# Side-chain swaps in a minibinder against a YqcC-like domain-containing protein

The target is a YqcC-like domain-containing protein.

Target sequence: MTSHSIILQRLAQLEQILRDHQLWQQSAPEPQALSSDQPFCLDTLHPLEWLQWVLIPRLAALVETGGELPANMAVTPYFEMALEPQLSVRPVLLVTLSQLDGLFAQESV

Starting binder sequence: SEAEWRRRFVKEAAVSYHEIIPLFAELADKPEEIRKFIKALVELFEKGYGKDSEVAREARKIFEEYERRGSFTLDLLKEFLEAVLELIERQE

Folding the sequences together gives this model.
């Protein structure tokens, strides 16, 4: 599907953005950090860690297995509030996240 | 102001999370994990809006109702977020 390949392209762009800014981590967080009982792992993960280790792999796996995609995607609102204003990656990251969210426009049922 | 920022942060986090629940479908079989998660959300709303706010009191009330029923499902998580977000939208 064309939308699936574009989703994977946006995920690859997010990864490349993090790598270009030396923000792509080589080692995964501890399992306890990934199993936080708070939304976005707010107590254990920086927003960029949640992006790399939770969002990207979960969405990529869903697309690759042909699973049902979310009807609406809205991660940009969280990142707009959670990313530090002075973070150099912030502008390019938010644009790319907005493009990703836009791929999931809900159709009427 | 810092208070406005905290309220917006919590609102926007809740908006985003409501839409991405399908990415966490494995929680459907883990009601205790869902309970802990909803409790964490109540605490987040209390931190952002203040424990005495209408938003925080409504969030706590819904969670306590779910605890009395003894039922925690992904549908109830969605309903929780919708109810609290609807209340927030009415106050804005």
């Amino acid at each position: 599907m064309t939308s699936h390949s574009i989703i994977l392209q946006r995920l690859a762009q997010l990864e490349q953005i993090l790598r270009d800014h030396q923000l792509w981590q080589q080692s995964a967080p501890e399992p306890q950090a990934l199993s936080s009982d708070q939304p976005f792992c707010l107590d254990t993960l920086h927003p960029l860690e949640w992006l790399q280790w939770v969002l990207i792999p979960r969405l990529a796996a869903l697309v690759e297995t042909g699973g049902e995609l979310p009807a609406n995607m809205a991660v940009t609102p969280y990142f707009e509030m959670a990313l530090e204003p002075q973070l150099s990656v912030r502008p390019v990251l938010l644009v790319t996240l907005s493009q990703l969210d836009g791929l999931f426009a809900q159709e009427s049922v | 102001s810092e208070a406005e920022w905290r309220r917006r942060f919590v609102k926007e986090a809740a908006v985003s999370y409501h839409e991405i629940i399908p990415l966490f479908a494995e929680l459907a079989d883990k009601p205790e994990e869902i309970r802990k998660f909803i409790k964490a959300l109540v605490e987040l709303f209390e931190k952002g809006y203040g424990k005495d706010s209408e938003v925080a009191r409504e969030a706590r009330k819904i969670f306590e109702e779910y605890e009395r029923r003894g039922s925690f499902t992904l549908d109830l998580l969605k309903e929780f977020l919708e109810a609290v977000l609807e209340l927030i939208e009415r106050q804005e």

All structures and outcomes here are computed, so each verdict reflects a prediction rather than a measured affinity.

## Contacts along the binder's first and second helices

The E12A variant is predicted to bind more strongly than the starting design. In the binder's first helix, Glu12 rests against target Pro77 and Met81, and alanine keeps both contacts. These neighbors are nonpolar, so the gain probably comes from removing a carboxylate that is costly to shield from water. This variant becomes the current lead.

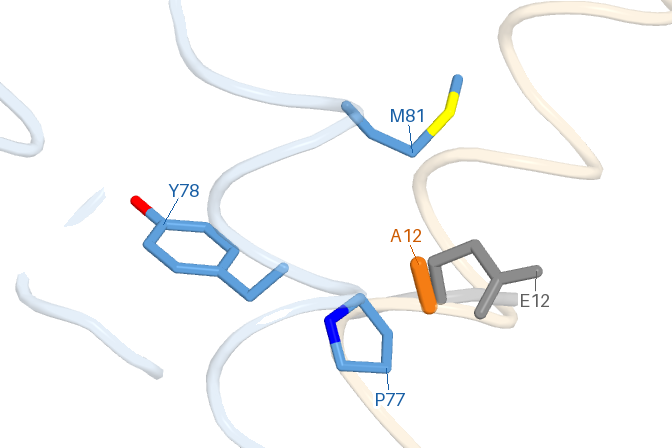
E12A beside target Pro77, Tyr78 and Met81, with the old side chain in gray, the new one in orange and target residues in blue. Only one of the repeated predictions is pictured each time, with dashes for its possible hydrogen bonds; the text counts only contacts that most of the models share.

A40H leaves the binder's predicted potency about level with the current lead. Ala40, in the second helix, touches target Gln38, while histidine also reaches target Asp37 and hydrogen bonds to its backbone. The new bond may only repay the cost of taking polar groups out of water. The lead keeps Ala40.

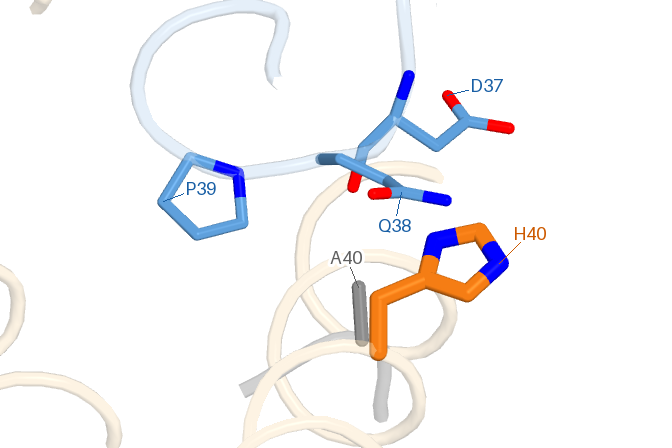
A40H with target Asp37, Gln38 and Pro39.

The computed affinity of the Y17R variant comes out far behind that of the current lead. Tyr17, in the first helix, lies against Pro39 and Phe40 in a target loop. The arginine variant cannot be placed reliably on the target, so its contacts are unknown. A flexible, charged side chain is probably a poor substitute for a flat ring against these nonpolar residues, and Tyr17 stays.

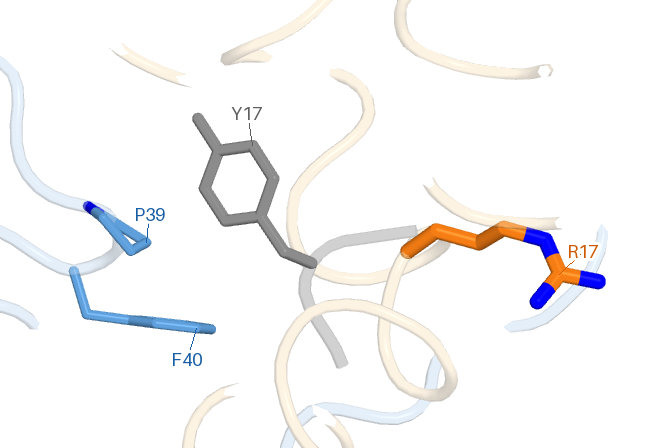
Y17R laid onto the earlier design's pose, with target Pro39 and Phe40.

The F9A variant is dropped, as it is predicted to bind far worse than the current lead. Phe9 extends from the first helix into a patch formed by target Leu42, Tyr78, Met81 and Ala82. With alanine, no dependable binding arrangement emerges. A lone methyl group likely leaves too much of this hydrophobic patch uncovered.

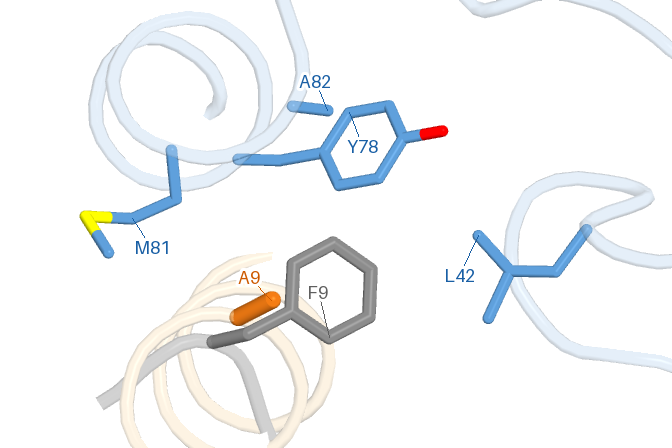
F9A among target Leu42, Tyr78, Met81 and Ala82.

S16W is expected to weaken the complex greatly relative to the current lead. Ser16, in the first helix, touches target Phe40 and hydrogen bonds to the backbone of target Ala74 and Tyr78. How the tryptophan variant would sit is uncertain. Its large ring probably cannot fit where the binder approaches the target's main chain so closely, and it lacks serine's hydroxyl. Ser16 is retained.

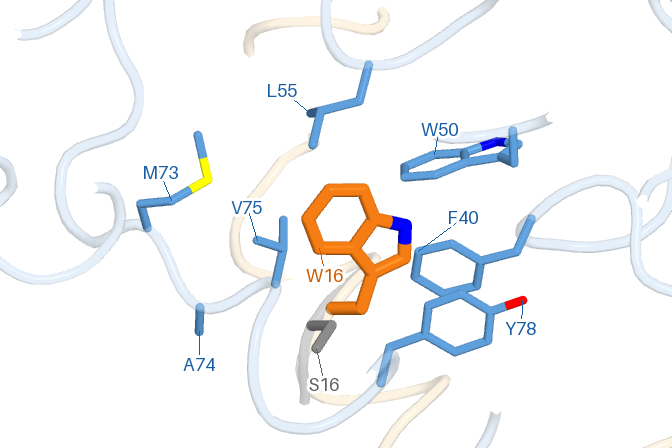
S16W laid onto the earlier design's pose, with target residues including Phe40, Trp50, Ala74 and Tyr78.

With L44A, the modelled binder engages the target less readily than the current lead. Leu44, in the second helix, meets target Leu42, whereas alanine makes no lasting contact with the target. The longer side chain appears necessary to bridge the gap and bury nonpolar surface, so the swap is set aside.

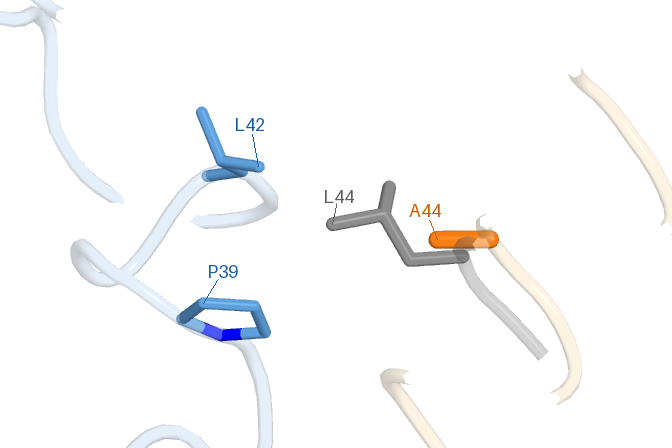
L44A near target Pro39 and Leu42.

## The first helix and its adjoining loop

The V15L variant is predicted to bind about as strongly as the current lead. Binder Val15 only grazes target Pro77, and leucine finds no consistent partner. The position seems to lie at the margin of the interface, where extra hydrophobic bulk has little to cover. Val15 remains.

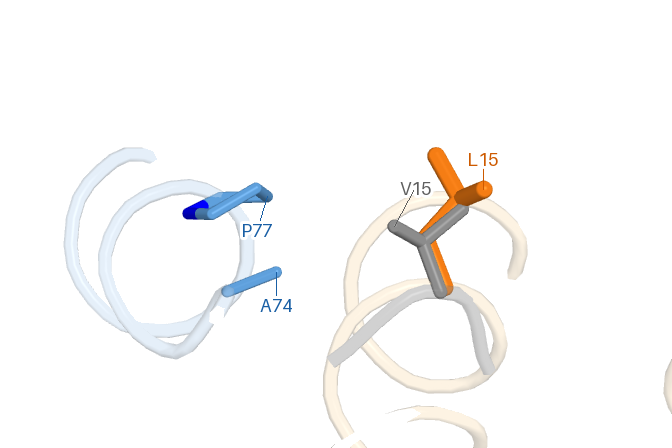
V15L near target Ala74 and Pro77.

F9Y renders the binder neither clearly more nor less potent than the current lead in the prediction. Tyrosine preserves the contacts of binder Phe9 with target Tyr78, Met81 and Ala82, though not with Leu42. Taken with the alanine result, this suggests that covering the helical part of the patch matters most, while a hydroxyl adds little. The lead keeps Phe9.

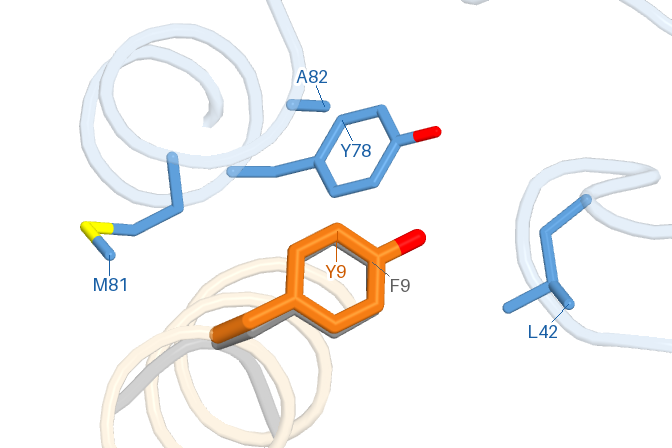
F9Y with target Leu42, Tyr78, Met81 and Ala82.

Set against the current lead, the predicted affinity of the L23E variant falls far behind. Leu23, at the end of the first helix, leans on target Leu59, and its backbone hydrogen bonds to target Arg58. The glutamate variant has no well-defined placement on the target. Although the nearby arginine offers an opposite charge, the side chain probably points into nonpolar surroundings that disfavor a carboxylate. Leu23 stays.

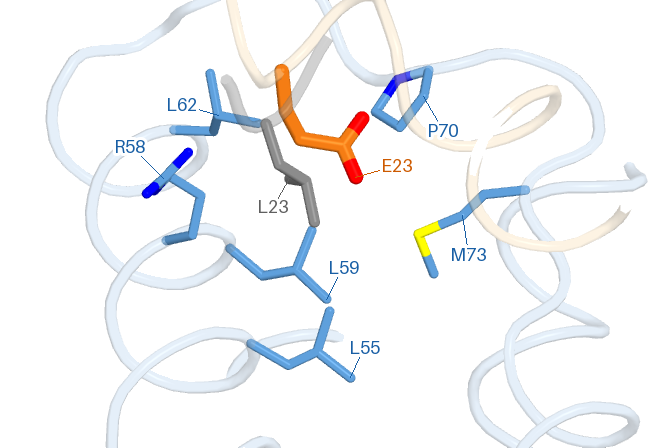
L23E with target residues including Arg58, Leu59, Leu62 and Pro70.

The E19Y variant is kept, with better predicted binding than the current lead. In the first helix, both Glu19 and its replacement lie along target Asn72, Met73 and Ala74. Since the partners are unchanged, the benefit may come from a broad, uncharged ring covering this loop better than a carboxylate does. The current lead is now E12A+E19Y.

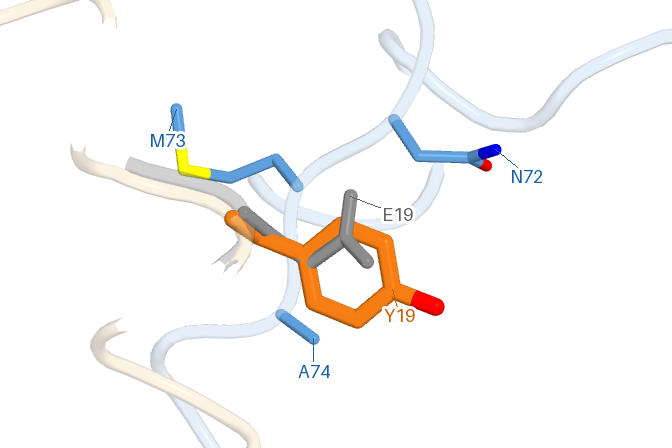
E19Y alongside target Asn72, Met73 and Ala74.

F9L is expected to leave the complex about as stable as that of the new lead. Leucine holds on to target Tyr78, Met81 and Ala82 but gives up Leu42. Elsewhere, binder Trp5 gains a hydrogen bond to the backbone of target Met81, and binder Ala40 and Leu44 pick up target Asp37 and Gln38, respectively. Position 9 seems to need hydrophobic bulk more than aromaticity, although these added contacts may offset a loss. The swap is not carried forward.

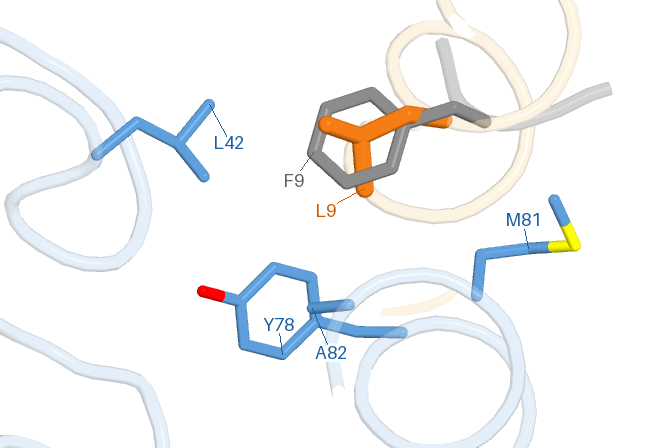
F9L among target Leu42, Tyr78, Met81 and Ala82.

With F9Y, now made on the E12A+E19Y lead, the binder is predicted to bind much as before. This time tyrosine retains all of phenylalanine's partners: target Leu42, Tyr78, Met81 and Ala82. Tyrosine is thus neutral with or without the Leu42 contact, which suggests that this contact is not decisive at position 9. Binder Phe9 again stays.

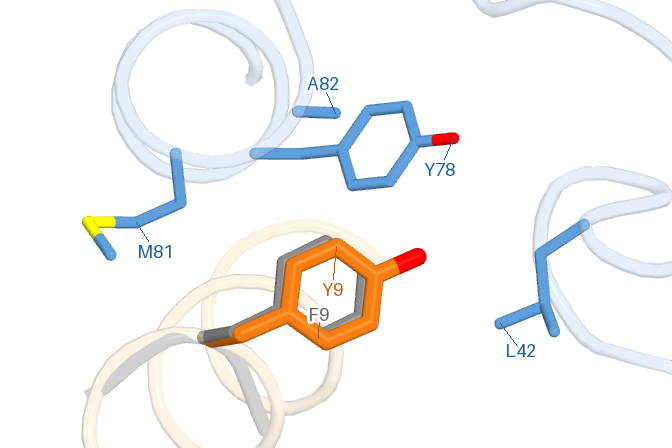
F9Y beside target Leu42, Tyr78, Met81 and Ala82.

The A13R variant is predicted to bind far more weakly than the current lead. Ala13, in the first helix, sits against target Phe40, but arginine lies against target Tyr78 instead. Binder Phe9 loses target Leu42, and binder Lys36 and Phe37 both lose target Asp37. New contacts form between binder Tyr17 and target Leu42, and between binder Phe24 and target Phe40. Such widespread changes suggest that arginine is too large for the space and shifts the interface. Ala13 is retained.

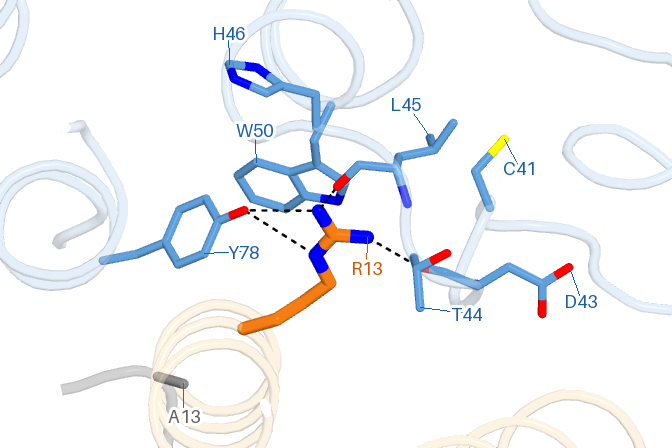
A13R with target residues including Cys41, Asp43, Trp50 and Tyr78.

F24D lowers the binder's predicted potency relative to the current lead. Phe24, in the loop after the first helix, covers target Val54 and Arg58. Aspartate trades that packing for a salt bridge to Arg58, which in turn loses its hydrogen bond to the backbone of binder Leu23 and its salt bridge with binder Glu26. The new ion pair appears to displace more than it supplies, so Phe24 remains.

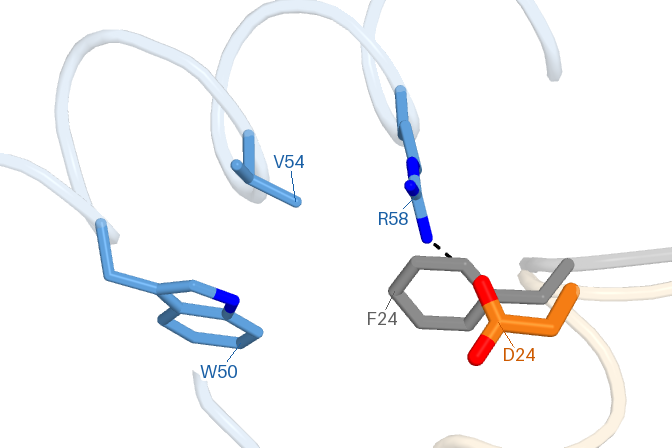
F24D with target Trp50, Val54 and Arg58.

The computed affinity of the W5I variant comes out about even with the current lead. Trp5, early in the first helix, rests on target Met81, which isoleucine only brushes. Binder Ile20 meanwhile gains a contact with target Met73. Either the large ring contributes little here or the new contact compensates for it. The lead keeps Trp5.

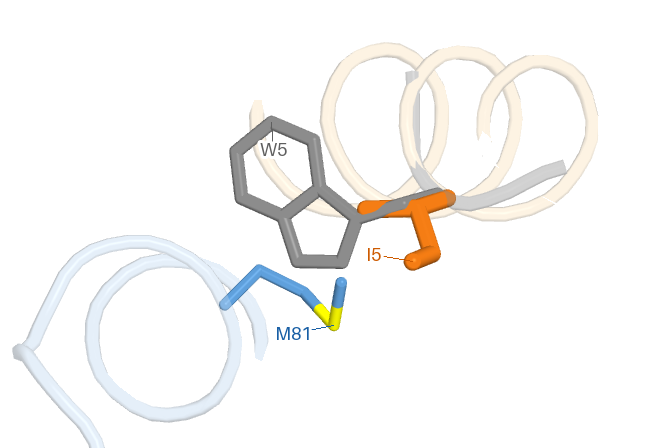
W5I beside target Met81.

## The second helix and the target loop around Asp37

The F37R variant is kept, since it is predicted to bind better than the current lead. Binder Phe37 spans target Asp37, Gln38 and Pro39, whereas arginine concentrates on Asp37 and forms a salt bridge with it. Binder Ser16 also gains a hydrogen bond to the backbone of target Val75, and binder Ala40 and Leu44 reach target Asp37 and Pro39, respectively. A positive side chain plausibly suits this acidic spot, though the added contacts may share the credit. The current lead becomes E12A+E19Y+F37R.

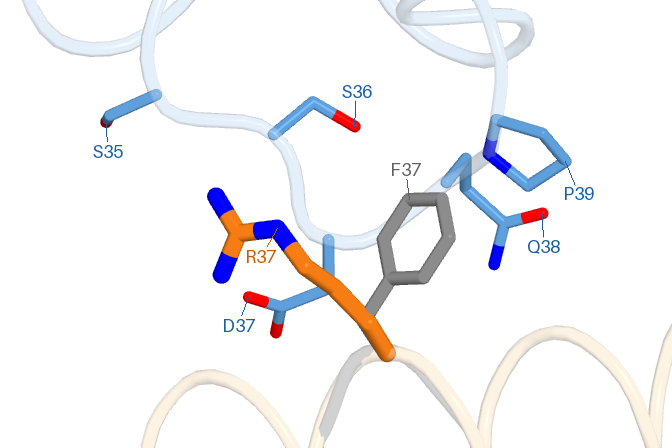
F37R with target Ser35, Ser36, Asp37, Gln38 and Pro39.

L41V is expected to leave the strength of the complex essentially unchanged from the current lead. Leucine and valine both touch target Pro39 from the second helix, so the shorter side chain appears sufficient. Binder Arg37 loses its salt bridge and binder Leu44 loses target Pro39, but binder Glu33 also no longer sits close to the like charge of target Asp37. These effects may cancel, and Leu41 stays.

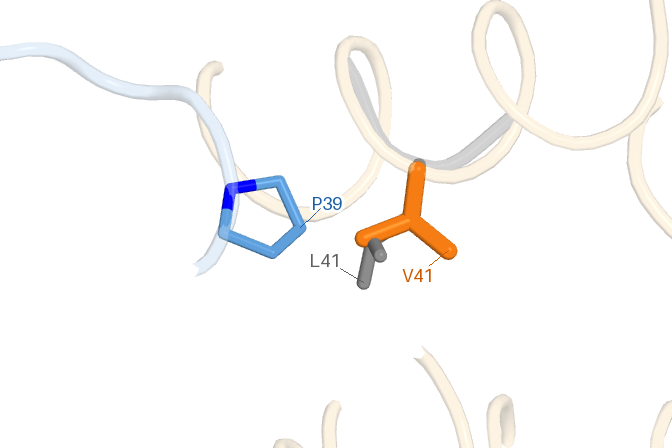
L41V beside target Pro39.

With E33D, the modelled binder engages the target about as readily as the current lead. Glu33, in the second helix, places a negative charge near target Asp37, while the shorter aspartate has no persistent target contact. Any relief from repulsion may be offset, because binder Arg37 loses its salt bridge, and binder Ala40 and Leu44 lose target Asp37 and Pro39, respectively. The swap is not adopted.

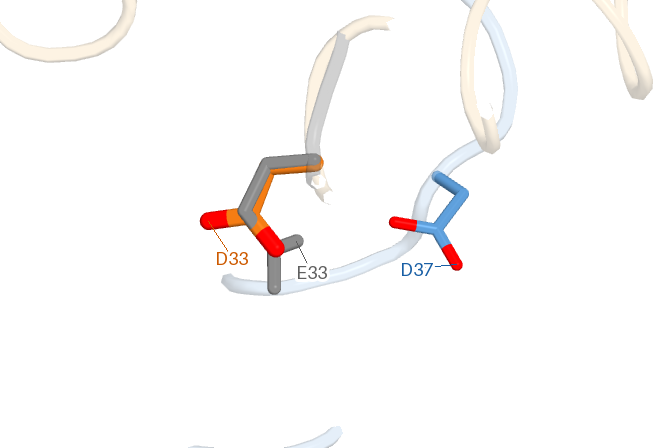
E33D with target Asp37.

## What the target favors in a binder

The best design overall is E12A+E19Y+F37R. It is predicted to bind far better than the starting design, and its interface is modelled with confidence.

Final binder sequence: SEAEWRRRFVKAAAVSYHYIIPLFAELADKPEEIRKRIKALVELFEKGYGKDSEVAREARKIFEEYERRGSFTLDLLKEFLEAVLELIERQE

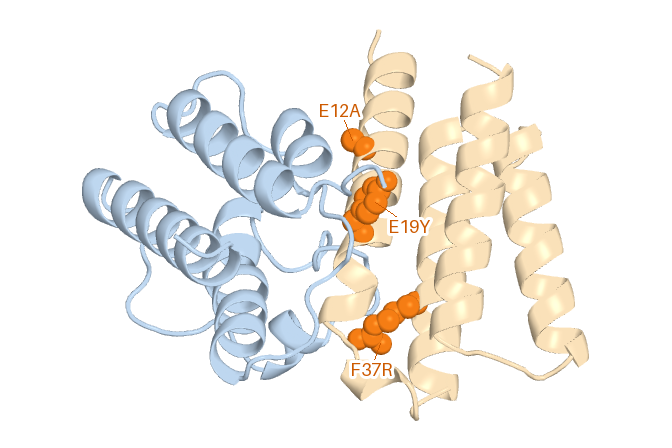
The whole final complex, with the target in pale blue, the binder in pale orange and the side chains changed by E12A+E19Y+F37R as orange spheres.

The predictions favor an interface carried mainly by hydrophobic side chains on the binder's first helix and adjoining loop. Position 9 needs bulk against target Tyr78, Met81 and Ala82, with phenylalanine, tyrosine and leucine serving about equally. Binder Tyr17 is favored on target Pro39 and Phe40, binder Leu23 near target Arg58 and Leu59, and binder Phe24 on target Val54 and Arg58. Among these large residues, binder positions 13 and 16 do best kept small, with Ser16 bonding to the target backbone. Alanine at binder position 12 and tyrosine at 19 are each preferred to glutamate.

On the second helix, the predictions favor arginine at position 37 facing target Asp37, although variants that lose this salt bridge can still hold level. Binder position 44 benefits from leucine's reach toward target Leu42. Binder positions 5, 15, 33, 40 and 41 tolerate the swaps tried, without gain.

The changes to avoid, by these predictions, are charged replacements for the binder's nonpolar contacts at 17, 23 and 24, large side chains at 13 and 16, and trimming 9 or 44 to alanine. A new hydrogen bond or salt bridge does not by itself ensure stronger predicted binding, particularly when it replaces existing packing.